# Side-chain replacements in a nanobody designed against the protease Prp

The target was Prp, the ribosomal processing cysteine protease of Staphylococcaceae. The site combined a partly hydrophobic helical face with neighbouring strands and loops, and the binder was a nanobody (VHH) of 118 residues.

Target sequence: MVEIEIKKSNINQIERITMRGHADYDVHGQDIVCAGASAVVFGSTNALFELTDGKVSVEQDPNGGYLKIEILEFDERADLILNSMIISLKTIEESYQEYIKISYK

Starting nanobody: QVQLQESGGGLVQPGGSLRLSCAASGFTFDGGAMSWVRQAPGEGREWVSSIWLVTGKGYYADSVKGRFTIARDNVKNTLYLLMDSLKSDDTAVYYCARMADIFEYDSWGQGTQVTVSS

Backbone model:
């Protein structure tokens, strides 16, 4: 299962997104979710770096299966890009509820 | 077939510098990410740095920030790790790896040994 956790500030600005999961390309549905989520996240992260001067931190696990995106200083364009990313991930979740879960903290 | 080959490791004194190279074949640097991961004797793997291949933007673990620089050369199809101000704690086998997605490294090199000792 892909687990996505979103932390927002008290004024509804994205502070952190963490993504966890194990790729299992032998399981139908899990393979689709992993590929779809990866395309969305890589594309959105690239957009952050090309289109914004945002103070963004990205961390990865040495064995895979984890990515953290953290906004260090608010940037309206970065917040918009990340909200677009979340909408895309929710679209995947609607079709694959057994394989992806999005939660707010 | 994706192949990754590290080189440039060696023995260096504390405070010294090394440049690691990772020659890549079987894909182009037009999407995804590549990483440097290290493993010290008797320890688990530790993420060191990653680069988003489209933008060339690098990210670093806190333990190496300000000392290490990740870079790529799209013409040579080669990933680099420039290591400055080396410490004994940096002693490890260094691997390069490709991330085809955010959940899996799908290709690994064989590693190159870096030893920081007086």
């Amino acid at each position: 299962m892909v687990e996505i956790e979103i932390k927002k500030s008290n004024i509804n600005q994205i502070e952190r997104i963490t993504m966890r999961g194990h790729a299992d390309y032998d399981v139908h549905g899990q393979d689709i979710v992993c590929a779809g989520a990866s395309a969305v996240v890589f594309g959105s992260t690239n957009a952050l770096f090309e289109l914004t001067d945002g103070k963004v931190s990205v961390e990865q696990d040495p064995n895979g299966g984890y990515l953290k995106i953290e906004i260090l200083e608010f940037d309206e364009r970065a917040d918009l890009i990340l909200n677009s990313m979340i909408i895309s991930l929710k679209t995947i979740e609607e079709s694959y509820q057994e394989y992806i879960k999005i939660s707010y903290k | 077939q994706v192949q990754l080959q590290e080189s440039g490791g060696g023995l260096v004194q504390p405070g010294g510098s090394l440049r690691l190279s990772c020659a890549a074949s079987g894909f182009t640097f037009d999407g995804g990410a590549m990483s440097w991961v290290r493993q010290a004797p008797g320890e688990g793997r530790e993420w060191v740095s990653s680069i988003w291949l489209v933008t060339g933007k690098g990210y670093y673990a806190d333990s190496v920030k300000g000392r290490f620089t990740i870079a790529r050369d799209n013409v040579k199809n080669t990933l680099y790790l420039l290591m400055d101000s080396l410490k004994s704690d940096d002693t490890a086998v260094y691997y390069c790896a490709r991330m085809a997605d955010i959940f899996e490294y799908d290709s690994w090199g064989q590693g190159t040994q870096v030893t920081v000792s007086s």

Residues are numbered sequentially along each chain, not by an antibody scheme. In the starting model, the nanobody's second complementarity-determining region (CDR2) lay against the helix bearing target F42 and F49, its framework met target E59, Q60 and P62, and CDR3 reached between the helix and the adjoining loops. All structures and effects described here came from computational prediction, and none was confirmed by experiment. Each candidate was made from, and compared with, the best design up to that point, called the parent.

(1) F103V, in CDR3, lowered predicted affinity. The parent's phenylalanine had rested against target V2, R20, G21, C34 and A37, with a main-chain hydrogen bond to target G65. The valine candidate could not be placed reliably on the target, which suggested that a short, branched side chain filled too little of this pocket.

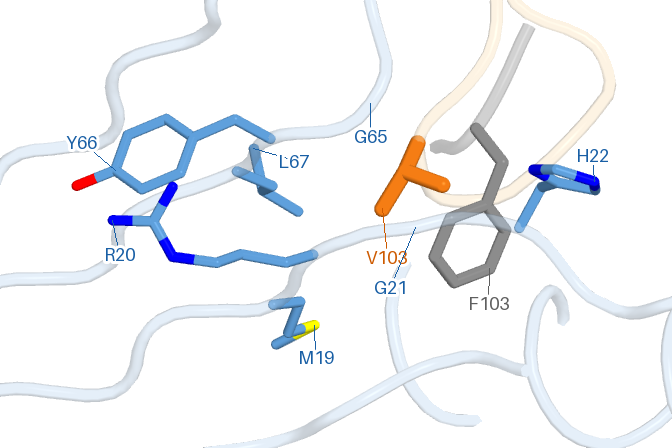
F103V near target M19, R20, G21 and G65, with the old side chain in gray, the new one in orange and target residues in blue. In every panel, a dashed line is a polar contact in that particular model; some don't hold up in repeat predictions, and the text doesn't count them.

(2) With S35R, in CDR1, computed binding went down. The serine had formed a hydrogen bond to target Q60, and no dependable arrangement of the complex emerged with arginine. A long, charged side chain was probably hard to accommodate in the space of a serine.

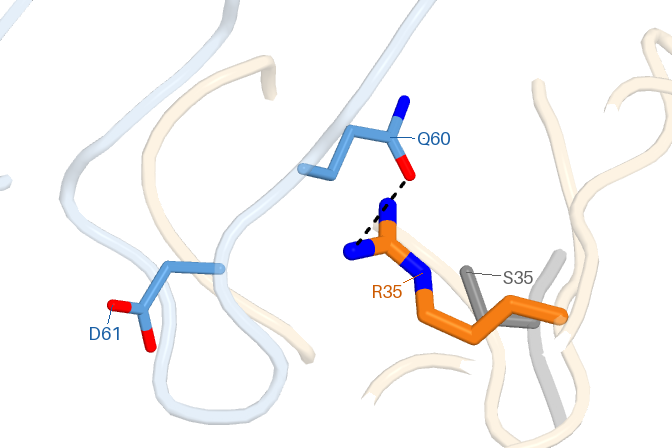
S35R beside target Q60 and D61.

(3) Predicted affinity was lower for the CDR2 replacement Y59K. Tyrosine had covered target F49 and V58, whereas lysine left the binding geometry uncertain. These nonpolar residues presumably suited a broad aromatic ring better than a flexible chain ending in a charge.

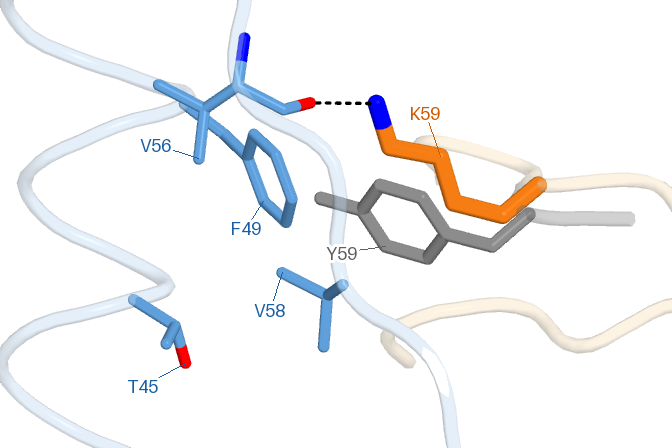
Y59K with target T45, F49, V56 and V58.

(4) T55M, in CDR2, left computed binding about the same, and the parent was retained. Threonine had touched target N46, F49 and E50, while methionine found no consistent partner. The threonine's contacts therefore appeared to contribute little.

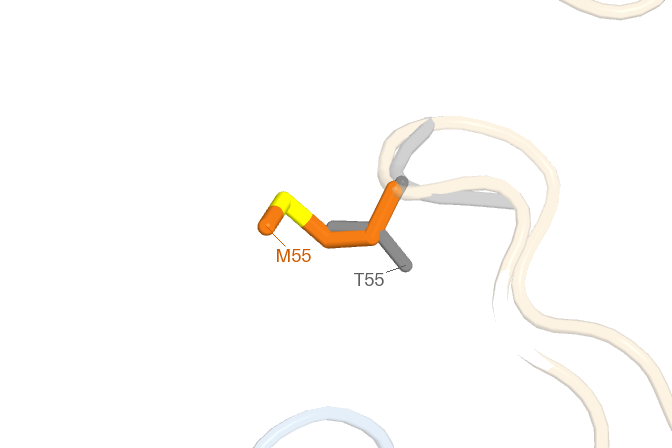
T55M, with the old binder overlaid on the new pose and no target residue near enough to draw.

(5) The CDR2 replacement K57L made no clear difference to predicted affinity and was not kept. Leucine preserved the lysine's contact with target F49 and added one with E50, while binder S35 lost its hydrogen bond to target Q60. Either these changes were minor or they offset each other.

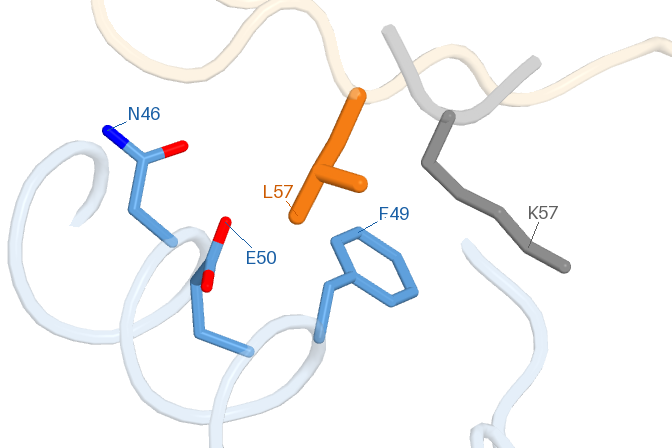
K57L beside target N46, F49 and E50.

(6) Computed binding went down with S50R, in CDR2. The serine had been hydrogen-bonded to target Q60, and the arginine candidate had no well-defined position on the target. Crowding was a plausible cause, since a side chain as short as serine already reached across the interface here.

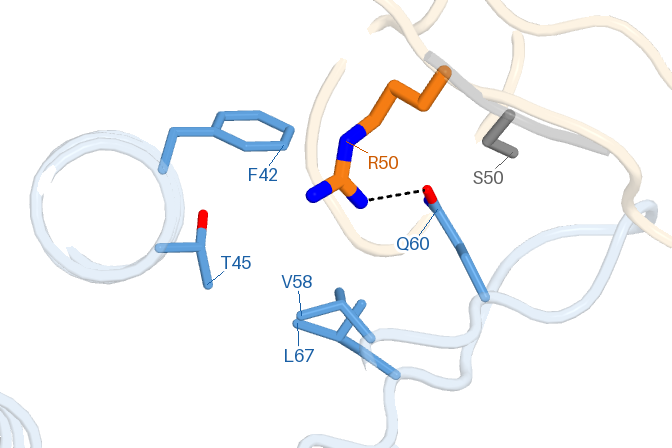
S50R among target F42, T45, V58, Q60 and L67.

(7) For G32S, in CDR1, predicted affinity was essentially unchanged, so the parent stayed. Glycine had only grazed target F42, and serine made no lasting contact. Elsewhere, binder K57 gained a salt bridge to target E50 and contact with N46, and binder W47 exchanged target P62 for V58. Binder W52 lost contact with target T45, and binder S35 its hydrogen bond to target Q60. The rearrangement brought no net advantage.

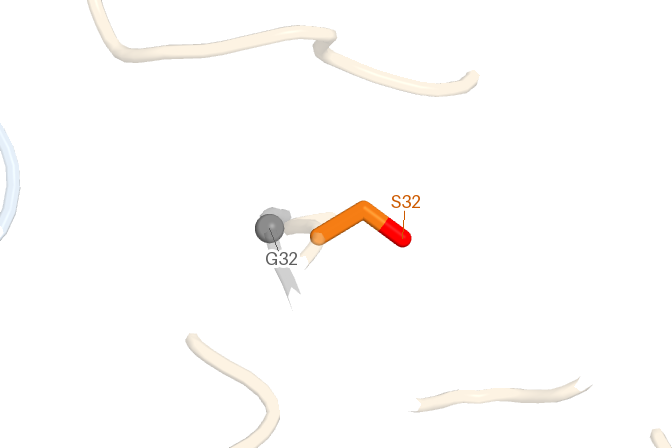
G32S, with the old binder superimposed on the new pose and no target residue within drawing range.

(8) E104R, in CDR3, raised predicted affinity, and this candidate became the parent. Glutamate had lain against target A23; arginine lay against target Y25 instead, and binder Y59 gained contact with target S57. A long cationic side chain can pair favorably with an aromatic ring, which may explain the gain, although removing the negative charge could also have helped.

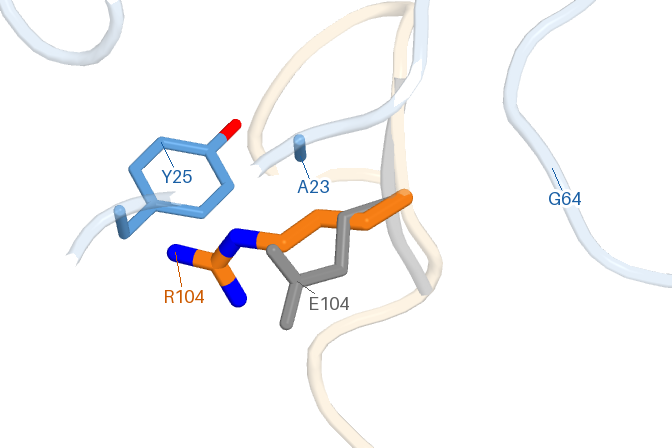
E104R with target A23, Y25 and G64.

(9) With Y105K, in CDR3, computed binding went down sharply. Tyrosine had stretched along target P62, N63 and G64 and formed a hydrogen bond to the backbone of target D61. No reliable complex was obtained with lysine, which probably could not reproduce a flat face and a well-placed polar tip against this loop.

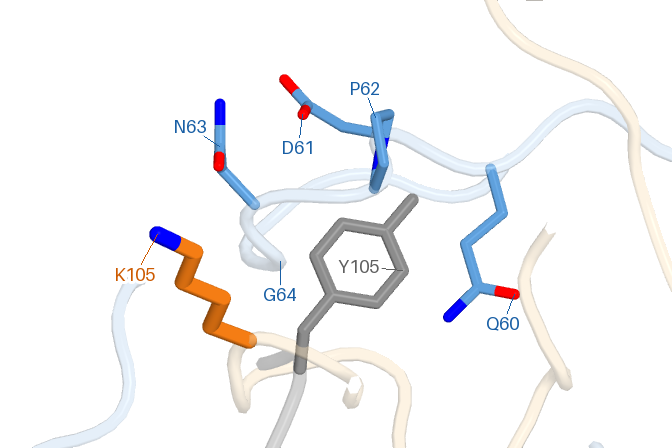
Y105K beside target Q60, D61, P62, N63 and G64.

(10) Predicted affinity was far lower for F103E, in CDR3. The ring had occupied the pocket lined by target V2, R20, G21, C34 and A37, and with glutamate the nanobody's placement became uncertain. Burying a carboxylate in largely nonpolar surroundings is costly. Together with F103V, this suggested that the pocket needed both bulk and hydrophobicity.

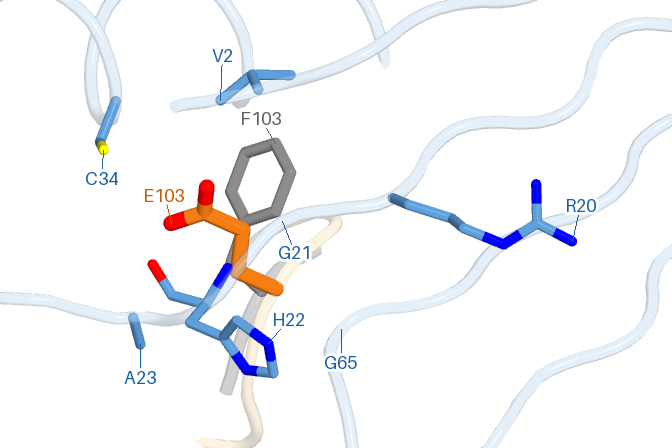
F103E among target V2, R20, G21, C34 and G65.

(11) I102V, in CDR3, left computed binding roughly level and was not carried forward. Like isoleucine, valine touched target S38, V41, F42 and L67 and kept the hydrogen bond from its own backbone to S38. A branched aliphatic side chain one carbon smaller evidently served about as well.

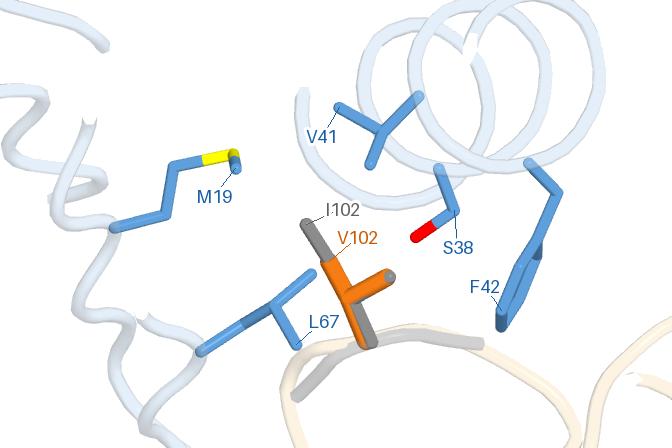
I102V with target S38, V41, F42 and L67.

(12) G32V+Y105H, spanning CDR1 and CDR3, lowered predicted affinity. Valine made no steady contact where glycine had brushed target F42. Histidine formed a hydrogen bond to the backbone of target P62, in place of the tyrosine's bond to D61 and its packing along the loop, and binder Y59 lost contact with target S57. Reduced coverage of the loop seemed the likelier cause, but neither replacement was tested alone.

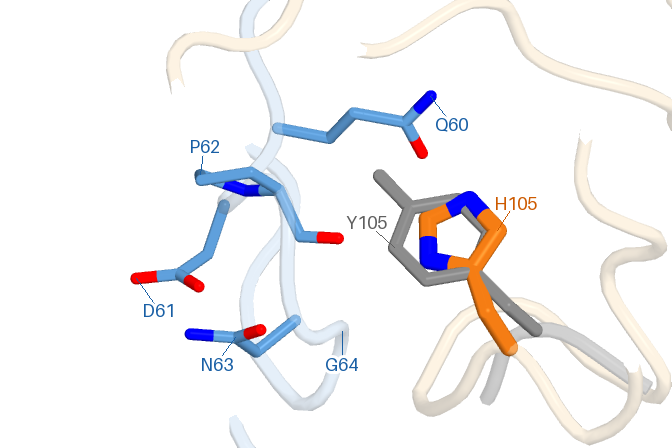
Y105H beside the target segment from Q60 to G64.

(13) Computed binding went down steeply for Y105R, in CDR3. The tyrosine's contacts with target D61 to G64 gave way to a complex too uncertain to interpret. Arginine offers a planar end and hydrogen-bond donors, yet it fared like lysine, suggesting that this loop preferred an uncharged aromatic ring.

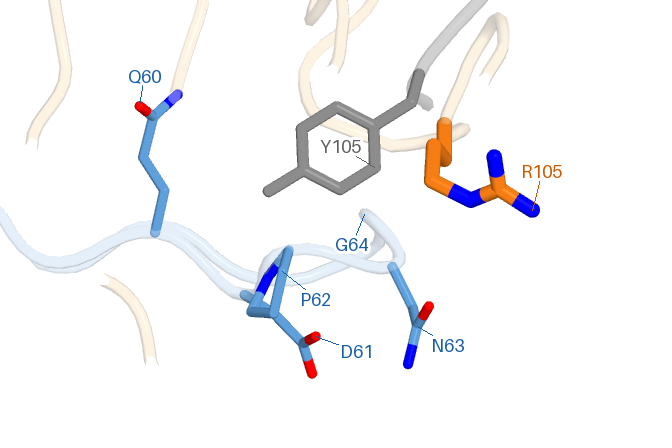
Y105R with target Q60, D61, P62, N63 and G64.

(14) The CDR3 replacement I102W gave a much lower predicted affinity. Isoleucine had fitted among target S38, V41, F42 and L67, whereas tryptophan yielded no credible binding mode. Since valine was tolerated, the likely problem was a rigid double ring too large for this recess, however hydrophobic.

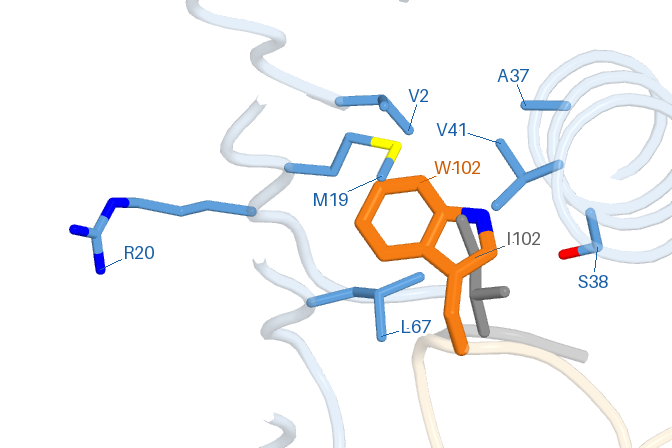
I102W among target M19, A37, S38, V41 and L67.

(15) With S50M, in CDR2, computed binding went down. Methionine reached target F42 but gave up the serine's hydrogen bond to target Q60, and binder Y105 lost its bond to the backbone of target D61. The new nonpolar contact apparently did not compensate. As with S50R, the result pointed to a small polar residue at this position.

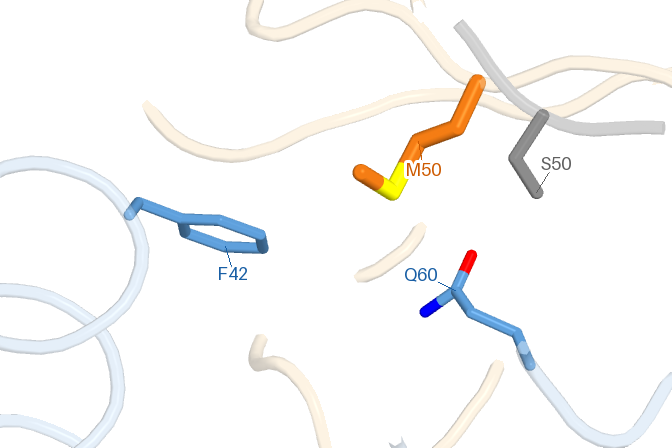
S50M with target F42 and Q60.

(16) Predicted affinity was lower for R104Q+Y105D, at adjacent CDR3 positions. Glutamine stayed against target Y25, but aspartate only skimmed target H22 and N63. The main-chain hydrogen bond with target G65 passed from binder F103 to I102, suggesting that CDR3 had shifted. Binder Y59 and D101 gained hydrogen bonds to target Q60 and S38, respectively, while binder W47 lost contact with target Q60 and binder Y59 with target S57. Loss of the tyrosine was a plausible cause, though its effect could not be separated from that of R104Q.

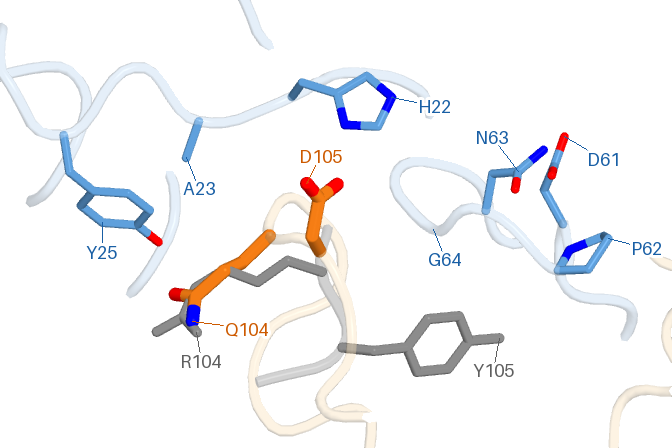
R104Q+Y105D near target H22, A23, Y25 and D61 to G64.

(17) Computed binding went up with R104K, in CDR3, and this candidate became the parent. Lysine kept the arginine's contact with target Y25 and also reached target A23, the partner of the original glutamate. Its slimmer end may have let it meet both residues while preserving the positive charge.

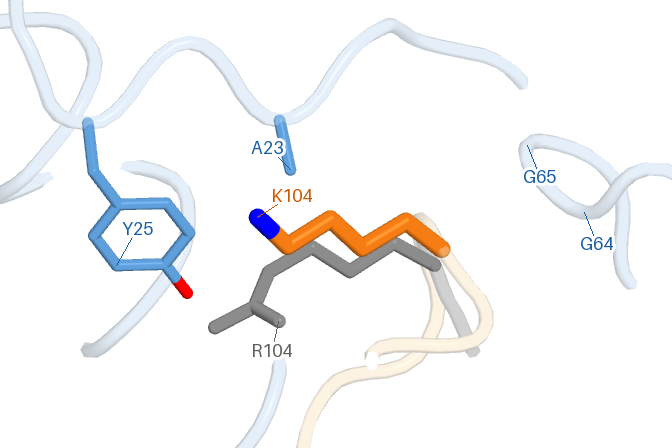
R104K with target A23, Y25, G64 and G65.

(18) T55V+A100E, in CDR2 and CDR3, gave a higher predicted affinity, and both replacements were carried forward. Valine retained the threonine's contacts with target N46 and F49 and added E50. Glutamate, like alanine, had only marginal contact with target F42, but its neighbour, binder D101, gained a hydrogen bond to target S38. Exchanging a hydroxyl for a methyl may have suited the surface around F49, or CDR3 may have been better seated; neither replacement could be credited alone.

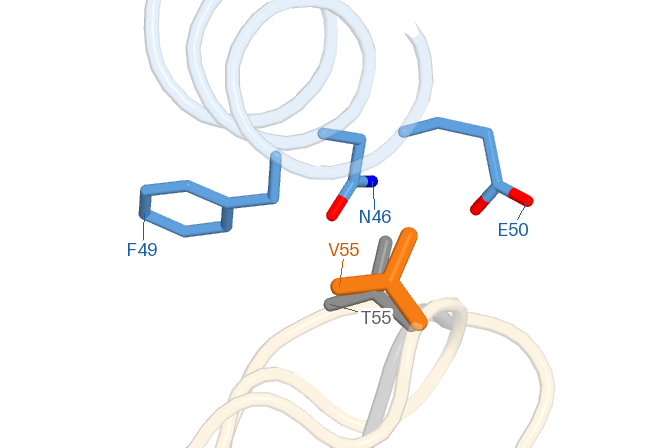
T55V beside target N46, F49 and E50.

(19) M99Q+I102V, both in CDR3, left predicted affinity about the same, and the parent was retained. Methionine had rested against target Q60; glutamine formed a hydrogen bond to it and also touched target F42. Valine kept the isoleucine's interactions with target S38, V41 and F42 and added L67. These extra contacts did not explain the unchanged result.

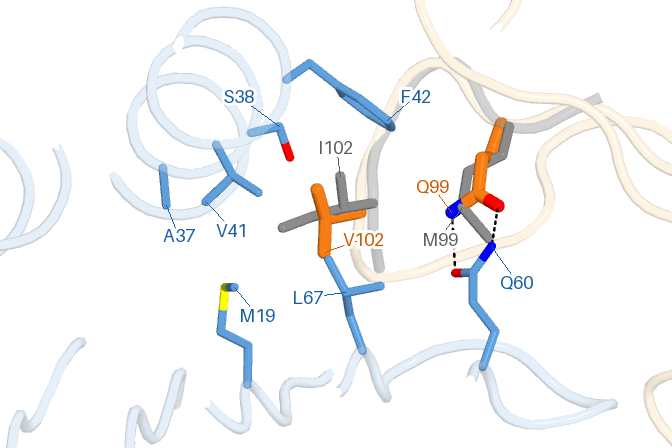
M99Q+I102V with target S38, V41, F42, Q60 and L67.

The best design overall was candidate 18, which differed from the start by T55V+A100E+E104K. Its predicted affinity was far higher than that of the starting nanobody, although its interface was modelled with only moderate confidence.

Final nanobody: QVQLQESGGGLVQPGGSLRLSCAASGFTFDGGAMSWVRQAPGEGREWVSSIWLVVGKGYYADSVKGRFTIARDNVKNTLYLLMDSLKSDDTAVYYCARMEDIFKYDSWGQGTQVTVSS

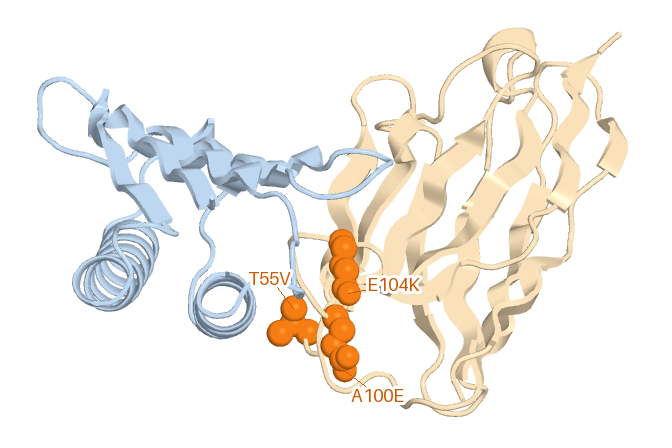
The final complex, with the target in pale blue, the binder in pale orange and the side chains changed by T55V+A100E+E104K as orange spheres.

Taken together, the predictions favored a binder anchored by three CDR3 side chains. Position 102 suited a compact, branched hydrophobic residue, isoleucine or valine, against target S38, V41 and F42. Position 103 suited phenylalanine in the pocket by target V2, C34 and A37, and position 105 suited tyrosine along the target loop from D61 to G64. Around these anchors, the models preferred the aromatic binder Y59 over target F49 and V58, and small serines at binder positions 35 and 50 near target Q60. Gains in computed binding came from a cationic residue at position 104, best of all lysine against target A23 and Y25, and from binder V55 and E100 taken as a pair.

The predictions disfavored much greater bulk at binder positions 35, 50 and 102, a small side chain at 103, and a charged residue in place of the ring at 59, 103 or 105. Additional contacts did not by themselves raise predicted affinity, and every candidate that improved had left the three anchors intact.